Charge and grease at a mixed helical site: sequence changes in a 74-residue minibinder against a glyoxalase

The site addressed here poses a problem of mixed chemistry. Acidic and basic side chains lie close together on the target's helices, with small greasy patches between them and a loop along one edge. A binder must therefore match charges of both signs while still burying some nonpolar surface. The target is a glyoxalase from Phaeodactylibacter, and the binder is a minibinder that meets it with two helices. All structures and all binding outcomes described here are computed; none is measured.

Target sequence: MTDDQKISIRPEVLTKDIESTPAEHFQNATLRPVLKLQNELLQAVFLHMMDKRKVSFRQQSPQDQAAQIKHSLSKDKRLRFQLLGVVIGQFTTAEYTEFLALEQEAVRRIFTMMAQRLKDGLIKTT

Starting binder sequence: MTELEQAQLDLAQFRDYYVYMKERYDALVAANKGKGEPSEALQKMTALFKPVEDRYMALMDRLYIALNKAEDAQ

The predicted pose of the binder on its target:
Amino acid sequence: MTDDQKISIRPEVLTKDIESTPAEHFQNATLRPVLKLQNELLQAVFLHMMDKRKVSFRQQSPQDQAAQIKHSLSKDKRLRFQLLGVVIGQFTTAEYTEFLALEQEAVRRIFTMMAQRLKDGLIKTT
Amino acid sequence: MTELEQAQLDLAQFRDYYVYMKERYDALVAANKGKGEPSEALQKMTALFKPVEDRYMALMDRLYIALNKAEDAQ
Repeated sequence: MTDDQKISIRPEVLTKDIESTPAEHFQNATLRPVLKLQNELLQAVFLHMMDKRKVSFRQQSPQDQAAQIKHSLSKDKRLRFQLLGVVIGQFTTAEYTEFLALEQEAVRRIFTMMAQRLKDGLIKTT
Repeated sequence: MTELEQAQLDLAQFRDYYVYMKERYDALVAANKGKGEPSEALQKMTALFKPVEDRYMALMDRLYIALNKAEDAQ
């Protein structure tokens, strides 16, 4: 799959044409479309890991589910590597270069944004 | 003012200060590269910059949540 083809399959996101930092640009131009594209797969990977760890995630309260997501994305190294790979695997070569230039900022952004998508997708509020 | 507009405004108002502090922090990191222990100046600047970076990241988080809500409402 070419880099152009990778971009073409991404869902639409709200965009603003304003000046921004490199981290803001990367978040808006790359991370938001990629995380939205991968939303269901990220959820499936997370839920499978909960099963492997014998965590009864679906039976937890919404508060405990939120705490579980935060804990697992911080402390479970195998889960972290799998989830990070799901995201990076959708980058173009140019986007990967941007990711390397941002280093820890980009990793911090990815996991914070991913945690929010997992919360929104897996914890129903009424 | 909407939650999205407020999140955009708060980030925009803080951005120049973050950029200013980031540039000074990065310059000290570069000047200390390969010198083993961090200098006293770098240690002090790291302590000053960390809260600024945390605030900036929190503002980006708030905007991300607001953008997602606006997208989902369409």

In the starting model, helix 1 of the binder places Arg15 against the target's Glu24 and Thr21, and Tyr18 near the target's Glu105. Helix 2 supplies most of the remaining contacts, from Asp54 to Glu71. Each change is written as the original residue, its position and the new residue, and is always in the binder. Each round is compared with the parent sequence, the best design so far.

Round 1 combines p.Gln8His, p.Tyr18Leu, p.Glu53Ile and p.Leu67Arg. The variant is expected to be a weaker binder than the parent sequence, which stays in place. Leu67, on helix 2, packs on the target's Leu14 and Arg32. Arg67 instead pairs with the target's Asp17 and hydrogen-bonds to Asn28, but it also lies close to Arg32, and this like charge may offset the gain. Leu18 loses the hydrogen bond that Tyr18 makes to Glu105.

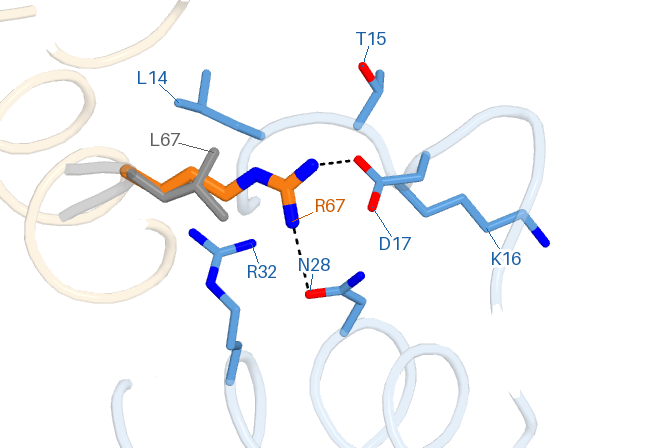
Close-up of p.Leu67Arg, with the old side chain gray, the new one orange and the target's residues, including Leu14, Asp17, Asn28 and Arg32, blue. Only one of the repeated predictions is pictured each time, with dashes for its possible hydrogen bonds; the discussion ignores those that don't recur across predictions.

Round 2 combines p.Asp16Gly, p.Glu37Gly, p.Asp61Thr and p.Leu67Gln. The calculation favors this variant, and it becomes the parent sequence. Positions 16 and 37 touch nothing steadily before or after. Thr61 replaces a salt bridge to the target's Arg109 with a hydrogen bond. Gln67 gives up Leu14 but hydrogen-bonds to Arg32 while still packing on it; a neutral polar side chain plausibly suits that arginine. The four changes are not separated, so none can be credited alone.

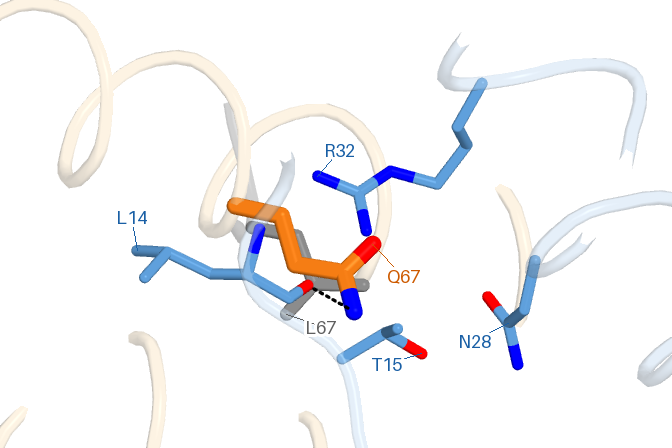
Close-up of p.Leu67Gln beside the target's Leu14, Thr15, Asn28 and Arg32.

Round 3 combines p.Leu11Tyr, p.Tyr64His and p.Ala70Ser. It underperforms the parent sequence in silico by a wide margin and is not kept. Tyr64 packs on the target's Arg32, Met113 and Gln116 and hydrogen-bonds to Arg117; the smaller His64 loses both arginines. Tyr11 gains hydrogen bonds to Glu24 and Arg109, yet the neighboring Tyr56 loses its contact with Thr21. Those losses may outweigh the gains.

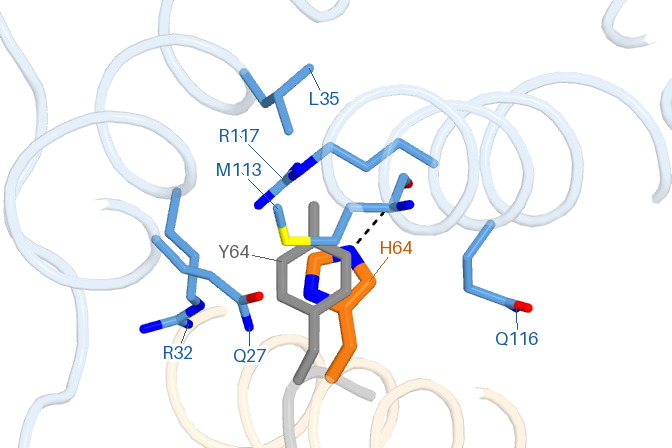
Close-up of p.Tyr64His with the target's Arg32, Met113, Gln116 and Arg117.

Round 4 combines p.Arg15Gln, p.Val19Leu, p.Tyr56Trp and p.Glu71Gln. The prediction puts it far behind the parent sequence, which stands. In the parent, Arg15 forms a salt bridge with the target's Glu24, and Glu71 does the same with Arg32 and Lys36. Both replacements are neutral and cannot form these bridges, a likely part of the problem. The model no longer places the binder with confidence, so there are no new contacts to read.

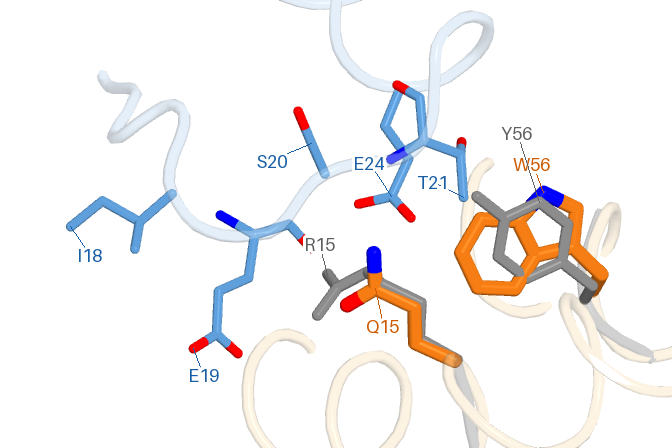
Close-up of p.Arg15Gln and p.Tyr56Trp, laid onto the earlier design's pose, near the target's Glu19, Thr21 and Glu24.

Round 5 combines p.Leu11Met, p.Arg15Lys, p.Lys22Asp and p.Glu71Asp. The variant comes out behind in the prediction, and the parent sequence remains. Lys15 keeps the salt bridge to the target's Glu24 but exchanges its contacts with Glu19 and Thr21 for others at Ile18 and Ser20. Asp71 holds Arg32 but loses Lys36 and its packing on Leu14, perhaps because its side chain is shorter. Met11 loses steady contact with Glu24.

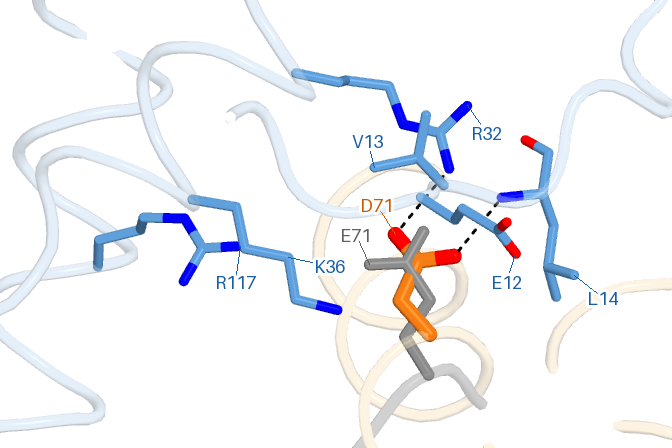
Close-up of p.Glu71Asp with the target's Val13, Leu14, Arg32 and Lys36.

Round 6 combines p.Arg15Gln, p.Met60Lys, p.Asn68Glu and p.Ala70Ser. It is strongly disfavored by the calculation and is set aside. Met60, on helix 2, packs on the target's Ala23, Glu24 and Gln27, while Asn68 hydrogen-bonds to Arg117. The binder's placement becomes uncertain, so the fate of these contacts is unknown. Losing the positive charge that faces Glu24 is one plausible cause.

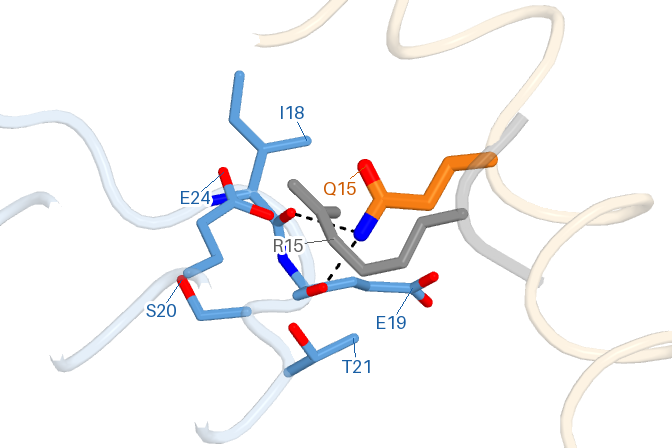
Close-up of p.Arg15Gln near the target's Ile18, Glu19, Thr21 and Glu24.

Round 7 combines p.Arg15Asn, p.Tyr56Trp and p.Gln67Ile. It, too, is expected to be a much weaker binder, and the parent sequence is unchanged. Asn15 is short and neutral, so it cannot replace the salt bridge to the target's Glu24. Ile67 cannot make the side-chain hydrogen bond that Gln67 offers Arg32. No reliable pose shows which loss matters more.

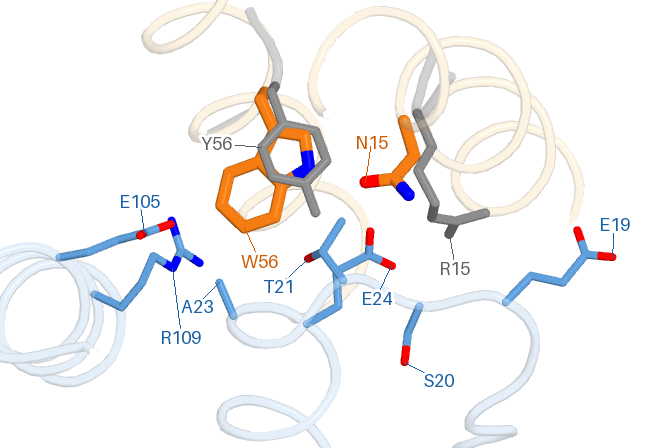
Close-up of p.Arg15Asn and p.Tyr56Trp, laid onto the earlier design's pose, with the target's Thr21, Glu24, Glu105 and Arg109.

Round 8 combines p.Val19Ile, p.Tyr64Arg, p.Ala70Ser and p.Glu71Asp. Against the parent sequence, which is retained, it falls far short in the prediction. Tyr64 sits among the target's Arg32, Met113, Gln116 and Arg117, so an arginine there probably meets like charge. Val19 and Ala70 make only slight contact in the parent. The interface is not confidently modelled.

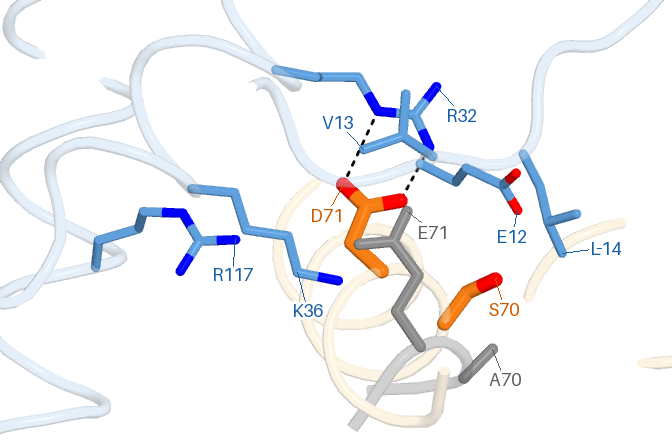
Close-up of p.Glu71Asp and p.Ala70Ser with the target's Val13, Leu14, Arg32 and Lys36.

Round 9 combines p.Tyr56Trp, p.Met60Leu, p.Thr61Met and p.Ile65Met. The variant underperforms heavily in silico and is dropped. Here the contacts can be read. Trp56 still packs on the target's Glu24 but loses the hydrogen bonds to Thr21 and Glu24. Leu60 makes only light contact with Gln27 and Arg109, and Met61 gives up its hydrogen bond to Arg109 for packing on Thr112 and Gln116. Lost polar contacts may explain part of the result.

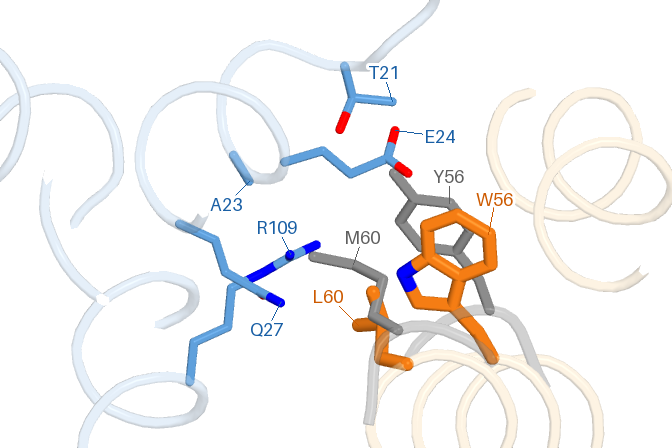
Close-up of p.Met60Leu and p.Tyr56Trp with the target's Thr21, Ala23, Glu24, Gln27 and Arg109.

Round 10 combines p.Thr61Asp, p.Tyr64Glu and p.Gln67Leu. The calculation disfavors it by a large margin, leaving the parent sequence in place. The modelled contacts do not explain this. Asp61 forms a salt bridge with the target's Arg109, Glu64 forms one with Arg32, and Leu67 packs on Leu14 and Arg32. The hydrogen bonds from Tyr64 to Arg117 and from Gln67 to Arg32 are gone.

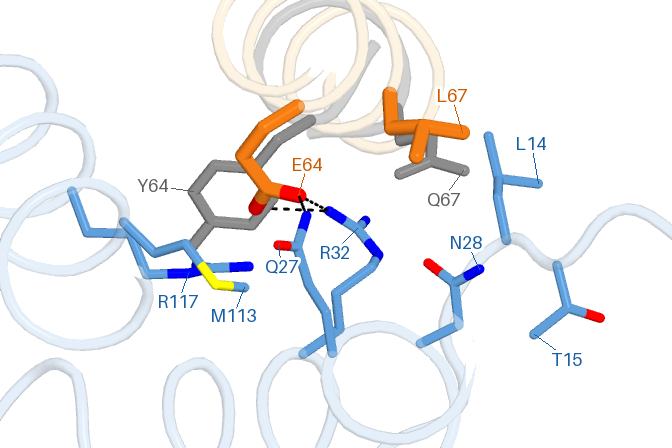
Close-up of p.Tyr64Glu and p.Gln67Leu with the target's Leu14, Gln27, Arg32, Met113 and Arg117.

Round 11 combines p.Glu53Gln, p.Thr61Ser, p.Ile65Asn and p.Gln67Leu. It lands far behind in the prediction, so nothing is carried forward. Ile65 packs on the target's Gln116, and the polar Asn65 offers less nonpolar surface there, which may contribute. With no dependable pose, the four changes cannot be told apart.

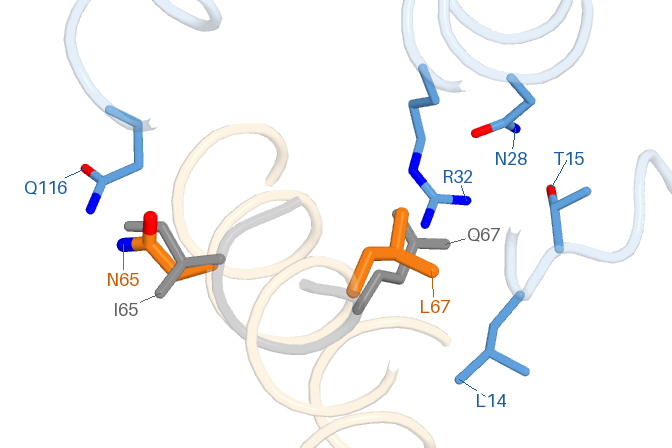
Close-up of p.Gln67Leu and p.Ile65Asn, laid onto the earlier design's pose, with the target's Leu14, Arg32 and Gln116.

Round 12 combines p.Arg15Gln, p.Val19Ala and p.Glu71Ser. This is expected to be a far weaker binder than the parent sequence, which is kept. As in round 4, both charged ends of the interface become neutral, removing the partners of the target's Glu24 and of Arg32 and Lys36. That is a plausible reason, although the pose is again unsettled.

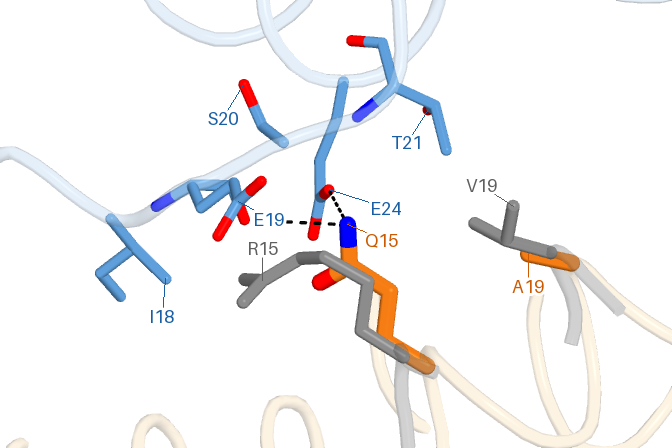
Close-up of p.Arg15Gln and p.Val19Ala near the target's Ile18, Glu19, Thr21 and Glu24.

Round 13 combines p.Leu11Ala, p.Tyr18Phe, p.Met60Leu and p.Ala70Lys. The parent sequence outperforms it in silico by a wide margin and stays. Ala11 is too small to keep Leu11's packing on the target's Glu24. Leu60 retains Glu24 but not its packing on Ala23 and Gln27. Phe18 packs on Thr21, and Lys70 packs on Leu14. The reduced nonpolar contact at positions 11 and 60 may outweigh these additions.

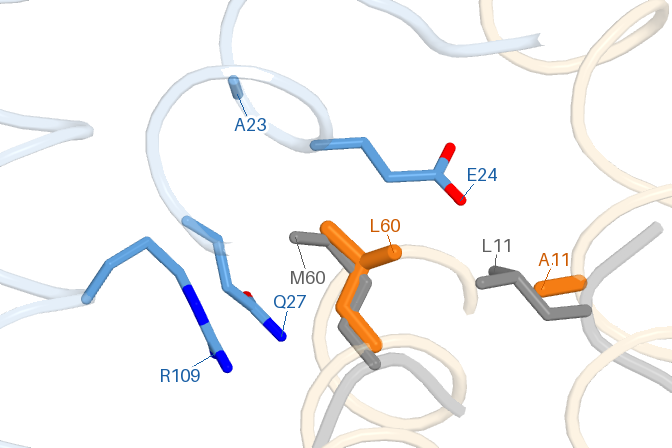
Close-up of p.Met60Leu and p.Leu11Ala with the target's Ala23, Glu24, Gln27 and Arg109.

Round 14 combines p.Arg15Gln, p.Met60Gln, p.Gln67Ala and p.Ala70Thr. It is disfavored by the calculation, again by a lot, and is not adopted. Ala67 has no polar group to offer the target's Arg32, and Gln15 has no charge for Glu24. Either loss could matter, but the binder is not placed confidently enough to say.

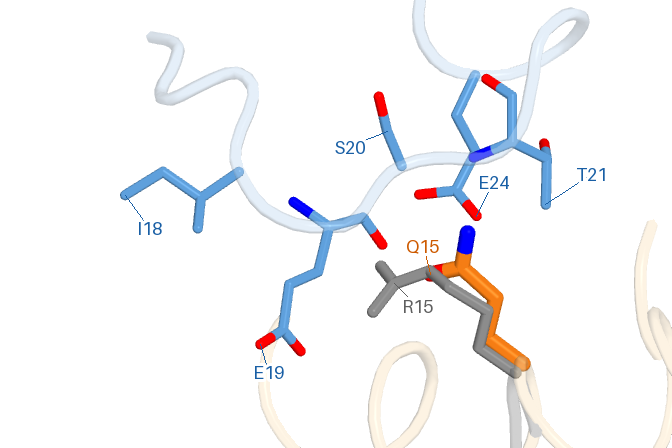
Close-up of p.Arg15Gln, laid onto the earlier design's pose, near the target's Glu19, Ser20, Thr21 and Glu24.

Round 15 combines p.Glu53Arg, p.Met57Glu and p.Tyr64Asp. This variant comes out ahead in the prediction and becomes the parent sequence. Asp64 exchanges Tyr64's contacts with the target's Gln116 and Arg117 for a salt bridge with Arg32, and still packs on Met113. Glu57 forms a salt bridge with Arg108, despite lying near Glu105. Arg53 packs on Arg108 despite their like charge. The new acids plausibly suit this arginine-rich face, but the changes are not tested separately.

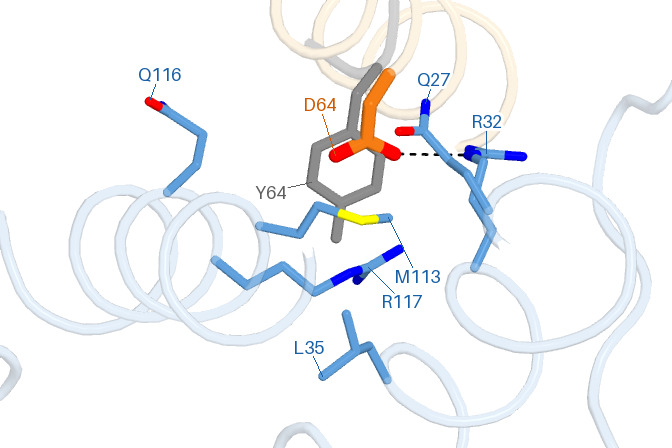
Close-up of p.Tyr64Asp with the target's Arg32, Met113, Gln116 and Arg117.

Round 16 combines p.Leu11Met, p.Val19Trp, p.Ile65Met and p.Asn68Gly. Against the new parent sequence, it is predicted to bind far more weakly, and it is rejected. Gly68 has no side chain to hydrogen-bond with the target's Arg32 and Arg117, a probable cost. Trp19 gains packing on Thr21 and Pro22, while Tyr56 loses its contacts with Glu24 and Met65 only grazes Gln116.

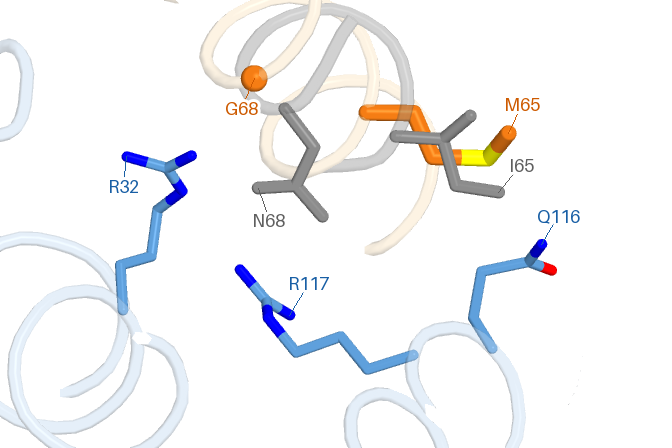
Close-up of p.Asn68Gly and p.Ile65Met with the target's Arg32, Gln116 and Arg117.

The best design overall is therefore the product of round 15, which carries the changes of rounds 2 and 15 and is predicted to bind better than the starting sequence.

Final binder sequence: MTELEQAQLDLAQFRGYYVYMKERYDALVAANKGKGGPSEALQKMTALFKPVRDRYEALMTRLDIAQNKAEDAQ

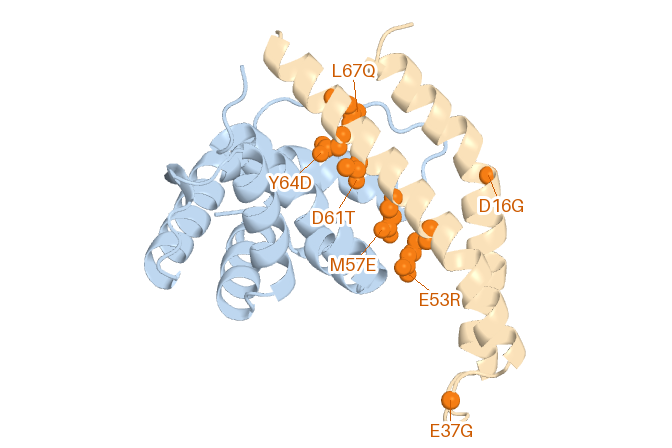
The whole final complex, with the target pale blue, the binder pale orange and the side chains that differ from the start shown as orange spheres.

Taken together, the predictions favor a binder that answers each charged patch with its opposite. On helix 1, position 15 wants a long, positively charged side chain for the target's Glu24: every set containing Gln or Asn there falls far behind, while the set with Lys loses by less. At the far end of helix 2, position 71 wants Glu for Arg32 and Lys36; sets with Gln, Ser or Asp all do worse. Between them, Tyr56 serves Thr21 and Glu24 with both ring and hydroxyl, and Trp appears only in losing sets. Met60 fills the space over Ala23, Glu24 and Gln27, where Leu, Lys and Gln all accompany large losses.

Near the target's arginines, the best design uses Glu57, Thr61, Asp64, Gln67 and Asn68. An acid at position 64 is not sufficient by itself, since the set containing Glu64 fails for reasons its contacts do not reveal. Leu11 and Ile65 add modest packing that no tested replacement improves. The predictions advise against neutralizing positions 15 and 71, placing Arg at 64 or 67, or trading polar contacts for bulk. Because every round changes several residues at once, these remain preferences rather than proven single-residue effects.